# A helical minibinder against a Pvc16 N-terminal domain

The binder covers one face of a target helix, a short strand beside it, and a patch of strand and loop farther along the chain. The target is a Pvc16 N-terminal domain-containing protein from Mycetocola. All structures and outcomes here reflect a prediction model's reading of the interface, not a laboratory measurement.

Target: MPTISSYGQAIASTTIALQQLLAAAPAKLQVTARTPDAARDGISGASVNLFLYRDDLTGYRDGHEEPGTTHNIAELFYLLSAYPGDASDADAVSHRAYGTARAVVQQHAVLTVPLGDQHTNVQIRSQSLSTENLTSLWLASEAPLRLCFGIIVTFTVSG

Starting binder: SMSREELYNKVMALLDELVKHDPKYKVQADFLKKHLEQSVVEEEAFKRSVDVLEHMKAFVEFMLEDAKDEKAKEIIKAIIEGLEELIEKAKKQ

Modelled complex:
């Protein structure tokens, strides 16, 4: 179980593991992990982008008698978006990349990542985003709306 | 001046040195070695590796912040430098 002091390592390792999971798919997806406005920089084919846009860290034990037993639920929120390449590509190309990414996430509900000196399992699930949330997120990103879905990663940290 | 393969071998050796110095790094080092191999060994994977290498660098930077032993800090800093050189090469692909 990761400690709160390892939270940054847990985030970084989770992003690495998600990128590599997607890149290792049989379709050999081109995977970036950037802000949406930079997702296509230097990319010339169809791709998917992975963007961590939110975390929630909720503690269970605020100043209780056993402070060493405090646990937090961590949730990491990623936006996965698909791109067809350049303006001349048929949108069907992005649909294939998207479908592959969706299937990979659906088929791998658990990742194993390092947390300090231990391995831990983090839970992965896809998330449906409302039209309002999609609109707000994409407007804030200052990038064109793309076919996308959310990924939530959940794990426990102590301390 | 160092080639991609030479840098890869250097970083892998530094990760081994870190584990030899303090076995508590074995889990983190094994994770990095796995993903370095996936990202650097094949040229086509390396062309696409900038983002994952940047996240590996961030992961190792967190390891540096958490380290308390001066020898471990020296090794971890050398790993960061090796990753920086790999990132620069990947950007030029």
């Amino acid at each position: 179980m990761p400690t709160i002091s390892s939270y940054g390592q847990a985030i970084a390792s989770t992003t690495i593991a998600l990128q590599q999971l997607l890149a290792a798919a049989p379709a050999k997806l081109q995977v970036t992990a950037r802000t949406p406005d930079a997702a296509r920089d230097g990319i010339s084919g169809a791709s998917v982008n992975l963007f961590l846009y939110r975390d929630d860290l909720t503690g269970y034990r605020d100043g209780h008698e056993e402070p060493g037993t405090t646990h937090n639920i961590a949730e990491l929120f990623y936006l996965l978006s698909a791109y067809p390449g350049d303006a001349s590509d048929a949108d069907a190309v992005s649909h294939r990349a998207y479908g592959t990414a969706r299937a990979v996430v659906q088929q791998h509900a658990v990742l194993t990542v390092p947390l300090g000196d231990q391995h831990t399992n983090v839970q992965i699930r896809s998330q449906s985003l409302s039209t309002e949330n999609l609109t707000s997120l994409w407007l804030a990103s200052e990038a064109p709306l793309r076919l996308c879905f959310g990924i939530i990663v959940t794990f426990t940290v102590s301390g | 001046s160092m080639s991609r393969e030479e840098l890869y071998n250097k970083v892998m050796a530094l990760l081994d040195e870190l584990v030899k110095h303090d076995p508590k790094y074995k889990v983190q080092a094994d994770f990095l070695k796995k993903h370095l191999e996936q990202s650097v060994v094949e040229e086509e994977a390396f062309k696409r590796s900038v983002d994952v290498l940047e996240h590996m660098k961030a992961f190792v930077e967190f390891m540096l912040e958490d380290a308390k032993d001066e020898k471990a800090k020296e090794i971890i800093k050398a790993i960061i430098e090796g990753l920086e050189e790999l990132i620069e090469k990947a950007k030029k692909q």

The 93-residue binder engages through helices 2 and 3. Each variant is compared with the reference, the best design so far.

## Helix 3 and the rim

The first variant pairs Lys24Glu with His55Tyr, and predicted affinity decreases sharply. In the reference, binder Lys24 in helix 2 grazes target Asp117, while His55 in helix 3 rests on target Thr15 and Ile16. The variant has no reliable placement. Charge repulsion at Asp117 or crowding by the larger ring could be responsible.

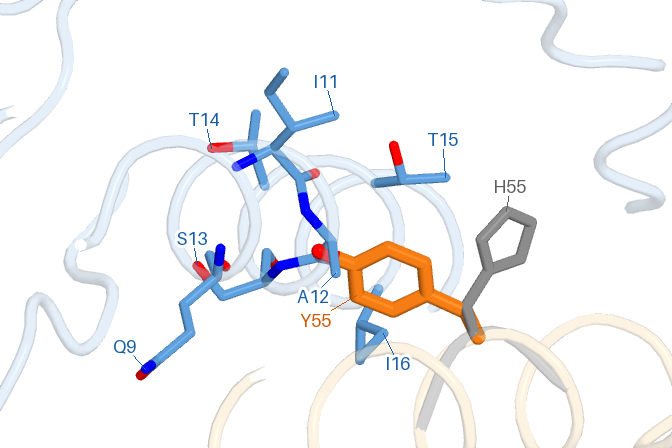
His55Tyr overlaid on the reference pose near target Thr15 and Ile16, with the old side chain gray, the new one orange and target residues blue. The close-ups each come from a single predicted structure, whose polar contacts are dashed; the text goes by what most predictions agree on, which may be fewer bonds.

Asp51Glu, also in helix 3, has a strongly negative predicted effect. Binder Asp51 lies against target Thr32 and Arg34, forming a salt bridge with Arg34 and a hydrogen bond to the Ala33 backbone. Glutamate keeps the charge, yet the binding mode becomes uncertain, suggesting little room for a longer side chain.

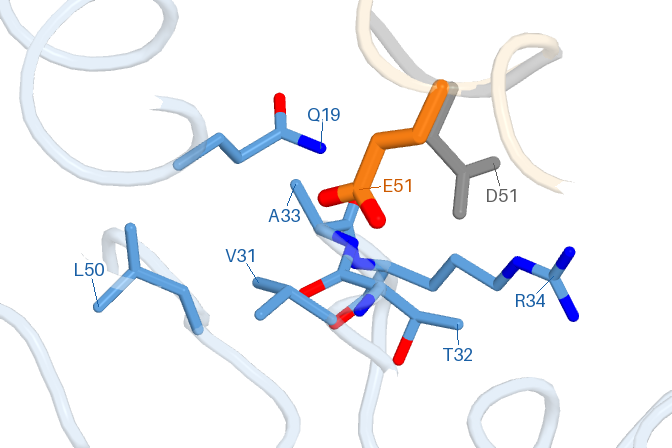
Asp51Glu overlaid on the reference pose beside target Thr32, Ala33 and Arg34.

With Lys24Asn, His55Lys and Phe62Asn together, predicted affinity falls steeply. The binder gives up the rings that meet target Thr15 and Ile16 (His55) and Gly8 and Gln9 (Phe62), and no dependable pose emerges. Lost packing is plausible, but no single swap can be blamed.

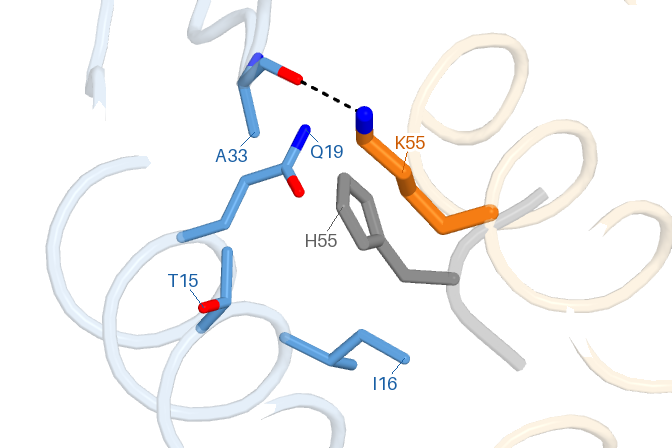
His55Lys among target Thr15, Ile16, Gln19 and Ala33.

## Around target Gln9 and Gly116

Combining Gln28Arg with Arg48Asn greatly increases predicted affinity. In helix 2, binder Arg28 keeps the glutamine's packing and backbone hydrogen bond at target Gly116 but loses its bond to Gln9. In helix 3, Asn48 touches target Gln30 as arginine did. Elsewhere, binder Gln38 now lies against target Gln20 and bonds to its backbone. The swapped residues' contacts do not explain the gain, and their contributions cannot be separated. This variant becomes the reference.

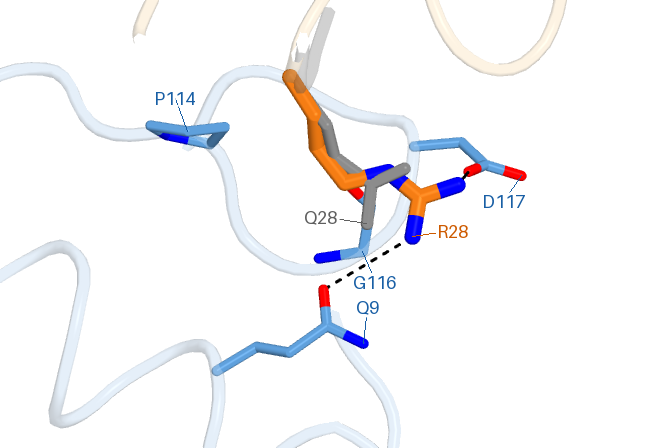
Gln28Arg near target Gln9, Pro114, Gly116 and Asp117.

For Phe59Tyr in helix 3, the predicted effect is strongly negative. The binder's ring stays on target Gln9, Ala12 and Ser13 but trades Pro114 for Ile16. Binder Val52 loses target Ile16, while binder His55 gains packing and a backbone hydrogen bond at target Ala33, and binder Phe62 reaches target Ala12. The added hydroxyl may shift the helix, though these mixed changes do not clearly account for the drop.

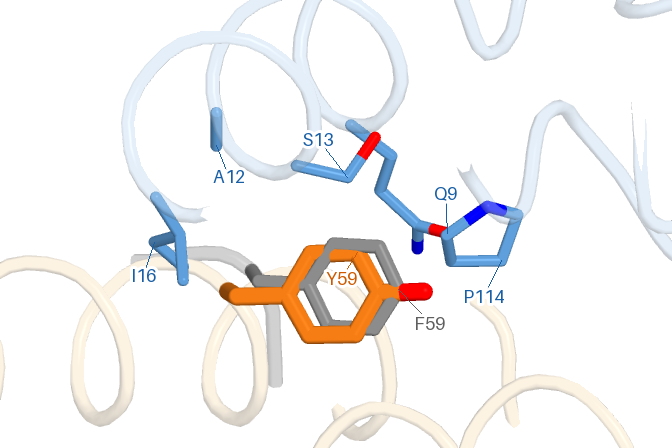
Phe59Tyr among target Gln9, Ala12, Ser13, Ile16 and Pro114.

## Target Gln20, Gln9 and the short strand

His35Arg, Gln38Gly and Asp51Ile together cause a large decrease in predicted affinity. In the reference, binder His35 covers target Ile16 and Gln20, and Gln38 also holds Gln20. The variant cannot be placed with confidence. Glycine removes a side chain and tends to weaken helices, and the isoleucine side chain cannot hydrogen-bond to target Ala33, so several causes are possible.

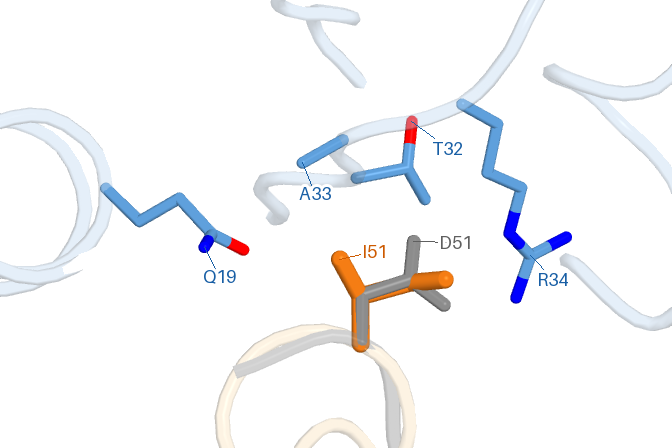
Asp51Ile overlaid on the reference pose near target Gln19, Thr32, Ala33 and Arg34.

Predicted affinity also drops far with Ser39Glu and Asp66Glu. Binder Ser39 in helix 2 only brushes target Gln20 in the reference, and Asp66 in helix 3 hydrogen-bonds to target Gln9. Both swaps lengthen a short polar side chain, which might upset the fit, but the variant yields no trustworthy pose to inspect.

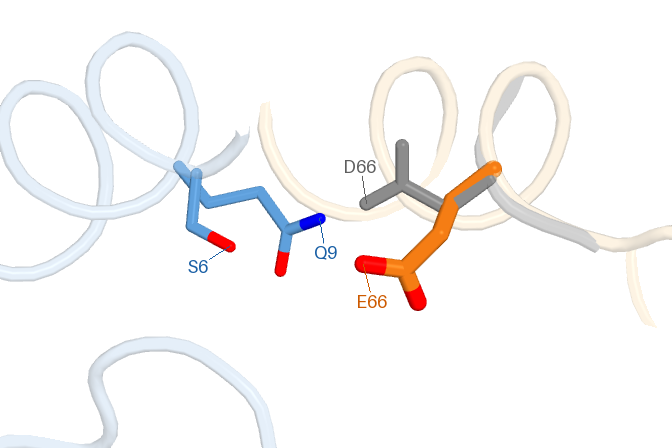
Asp66Glu overlaid on the reference pose near target Ser6 and Gln9.

The pair His35Leu and Gln38Asn has a large negative predicted effect, leaving the binder's position unresolved. Both original residues pack against target Gln20. Leucine lacks histidine's flat, polar ring, and asparagine may be too short to reach the backbone as glutamine does.

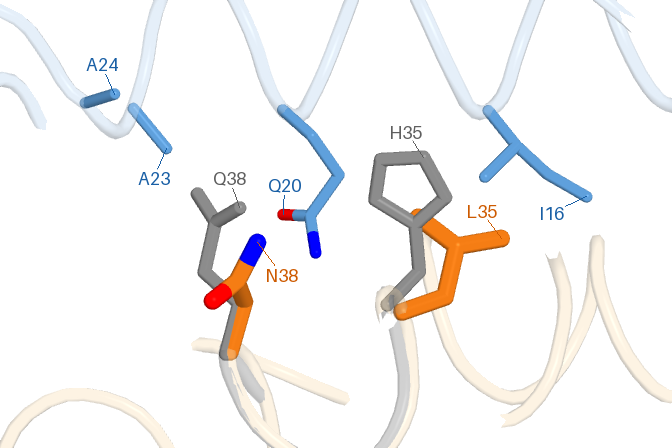
His35Leu and Gln38Asn overlaid on the reference pose by target Ile16, Gln20, Ala23 and Ala24.

Asp51Ser increases predicted affinity. Binder Ser51 gives up the salt bridge and packing with target Arg34, keeps the Thr32 contact and the Ala33 backbone bond, and adds a hydrogen bond to Gln19. Binder His55 now packs and bonds at target Ala33, and binder Phe59 reaches target Ile16. Given the glutamate result, small size and hydrogen bonding appear to matter more here than charge. The reference now carries Ser51.

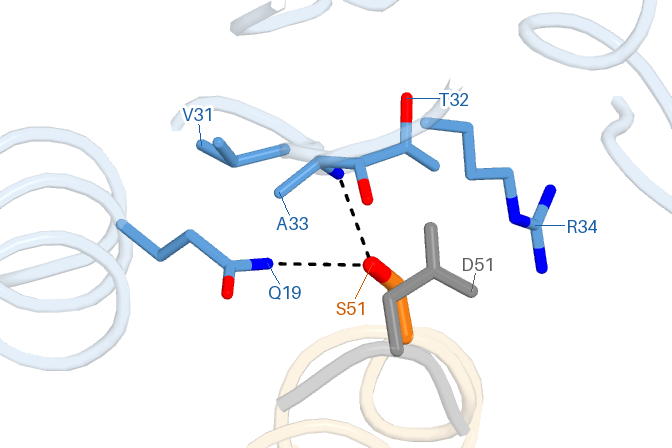
Asp51Ser beside target Gln19, Thr32, Ala33 and Arg34.

## The Pro114 patch and the target helix

With Val27Thr, Arg28Lys and Val52Phe, predicted affinity decreases steeply and no credible pose remains. In the reference, binder Val27 in helix 2 nestles against target Pro114, Asp117, Gln118 and His119, Arg28 meets Pro114 and Gly116, and Val52 in helix 3 sits on Gln19 and Gln20. Threonine adds polarity, lysine offers fewer bonding geometries, and phenylalanine adds bulk. Any of these could disturb the fit.

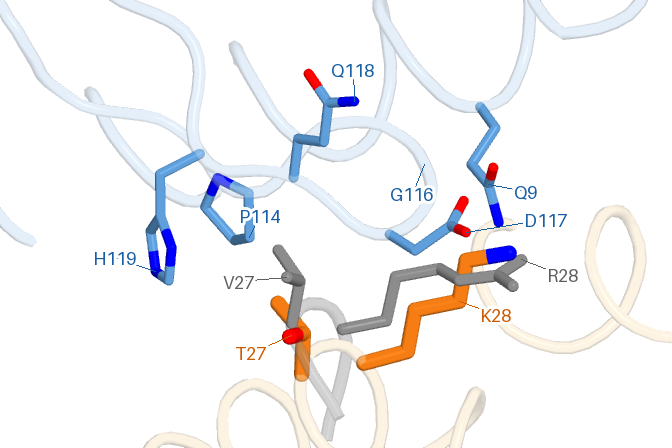
Val27Thr and Arg28Lys near target Pro114, Gly116, Asp117, Gln118 and His119.

The predicted effect of Val27Ile, Arg28Met and Met56Pro is heavily negative, again without a settled binding mode. Methionine's side chain cannot replace arginine's hydrogen bond to the target Gly116 backbone. Binder Met56 lies on target Ile16, and proline there is likely to distort helix 3, so little can be concluded about Ile27.

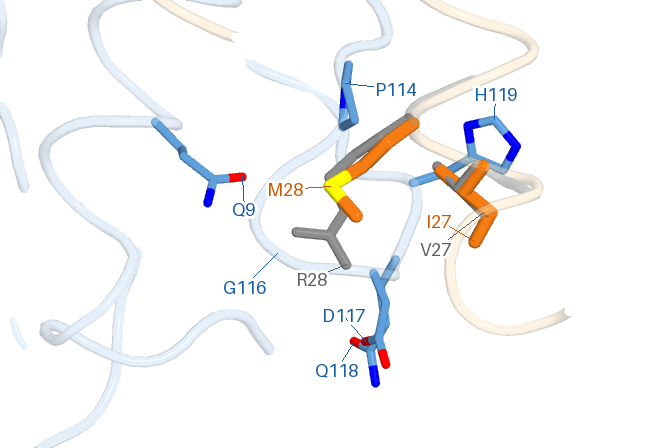
Val27Ile and Arg28Met overlaid on the reference pose near target Pro114, Gly116, Asp117 and His119.

His35Phe with Asn48Ser lowers predicted affinity greatly, and the docking is uncertain. Phenylalanine keeps a ring where binder His35 meets target Ile16 and Gln20, but it is larger and nonpolar. The hydrogen bond to Gln20 uses the binder's backbone, so the swap need not remove it directly. Ser48 may also fall short of target Gln30.

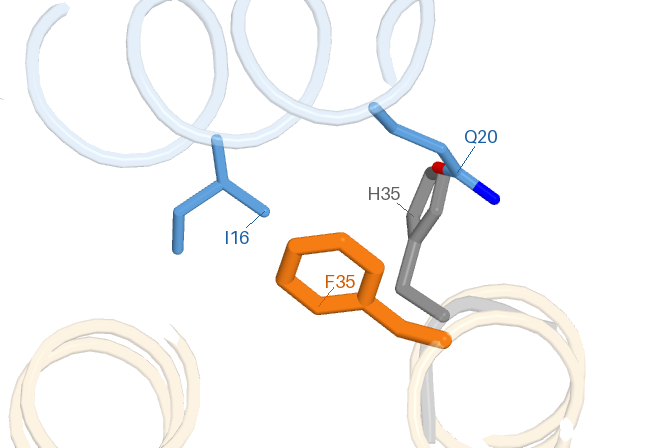
His35Phe next to target Ile16 and Gln20.

Predicted affinity falls sharply for His55Gln with Phe59Glu. Binder His55 spans target Thr15, Ile16 and Ala33 in the reference, and Phe59 covers Ala12, Ser13, Ile16 and Pro114. The variant has no reliable pose. Burying a carboxylate on this largely nonpolar patch is probably costly, and losing the histidine may add to that.

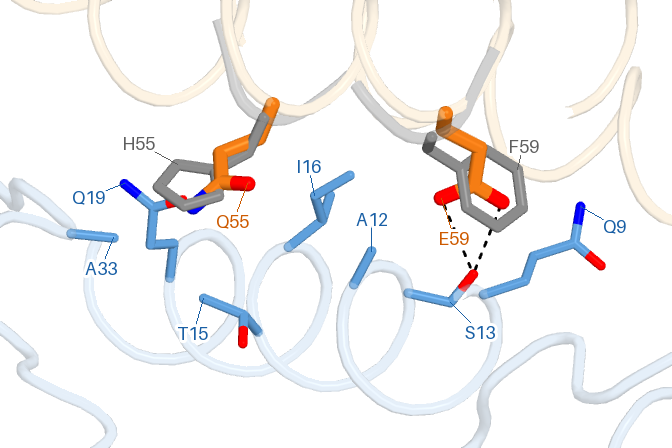
Phe59Glu and His55Gln near target Ala12, Ser13, Thr15, Ile16 and Ala33.

Arg28Gln, His35Gln and His55Leu give a strongly negative predicted effect and an ill-defined complex. Glutamine at binder position 28 is compatible with the starting pose, so suspicion leans toward the two histidines flanking target Ile16. Leucine's side chain, in particular, cannot bond to the target Ala33 backbone.

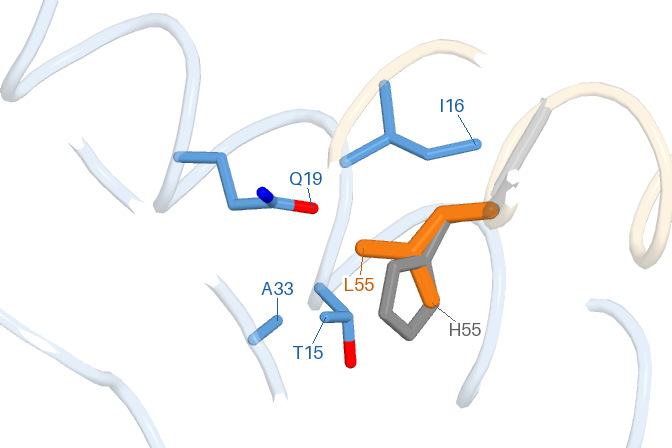
His55Leu overlaid on the reference pose among target Thr15, Ile16, Gln19 and Ala33.

With Glu42Asp, Phe59Tyr and Phe62Asp, predicted affinity increases. Binder position 42, in a loop, makes no lasting target contact before or after. Tyr59 again leaves target Pro114, lying on Gln9, Ala12, Ser13 and Ile16. Asp62 only skims target Gln9, where phenylalanine covered Gly8, Gln9 and Ala12, and binder Phe31 gains target Ala17. Tyrosine, unfavorable earlier, may be accommodated by the smaller neighbor at 62 or by Ser51, but no variant isolates the cause. All three swaps are kept.

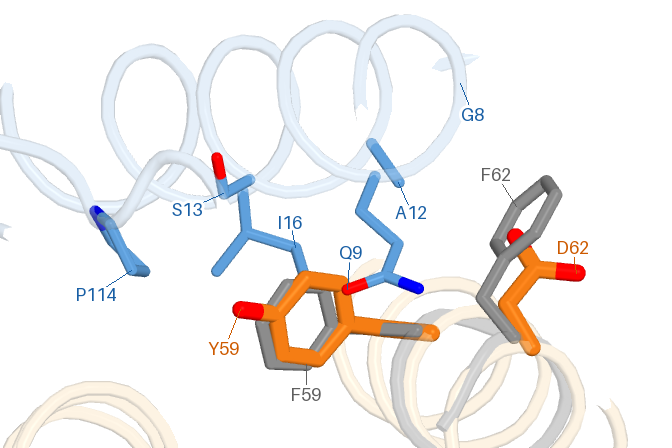
Phe59Tyr and Phe62Asp near target Gly8, Gln9, Ala12, Ser13 and Ile16.

## The interface as a whole

This last variant is the best overall, with a confidently modelled interface and predicted affinity far above the start. It carries Gln28Arg, Glu42Asp, Arg48Asn, Asp51Ser, Phe59Tyr and Phe62Asp.

Final binder: SMSREELYNKVMALLDELVKHDPKYKVRADFLKKHLEQSVVDEEAFKNSVSVLEHMKAYVEDMLEDAKDEKAKEIIKAIIEGLEELIEKAKKQ

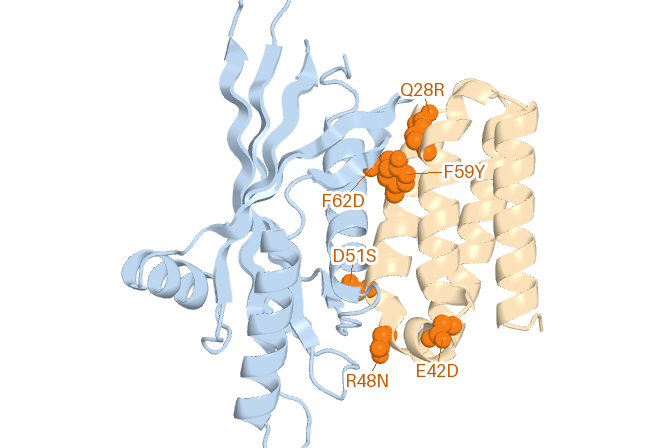
The final complex, with the target pale blue, the binder pale orange and side chains that differ from the start as orange spheres.

The predictions favor surrounding target Ile16 with binder Phe31, His35, His55, Met56 and an aromatic ring at 59, where tyrosine depends on its context. They favor keeping both histidines, although these are only ever replaced alongside other swaps. A small hydrogen-bonding residue suits binder position 51, linking target Gln19 and Ala33 without needing the Arg34 salt bridge.

Around this center, the favored design places compact valines at 27 and 52, against the target's Pro114 patch and Gln19–Gln20 respectively. Binder Gln38 and Ser39 hydrogen-bond to target Gln20, binder Arg28 and Asp66 bond to target Gln9, and binder Asn48 meets target Gln30. The predictions argue against lengthening position 51 and, less directly, against charge at 59, bulk at 52, and proline or glycine in the contacting helices.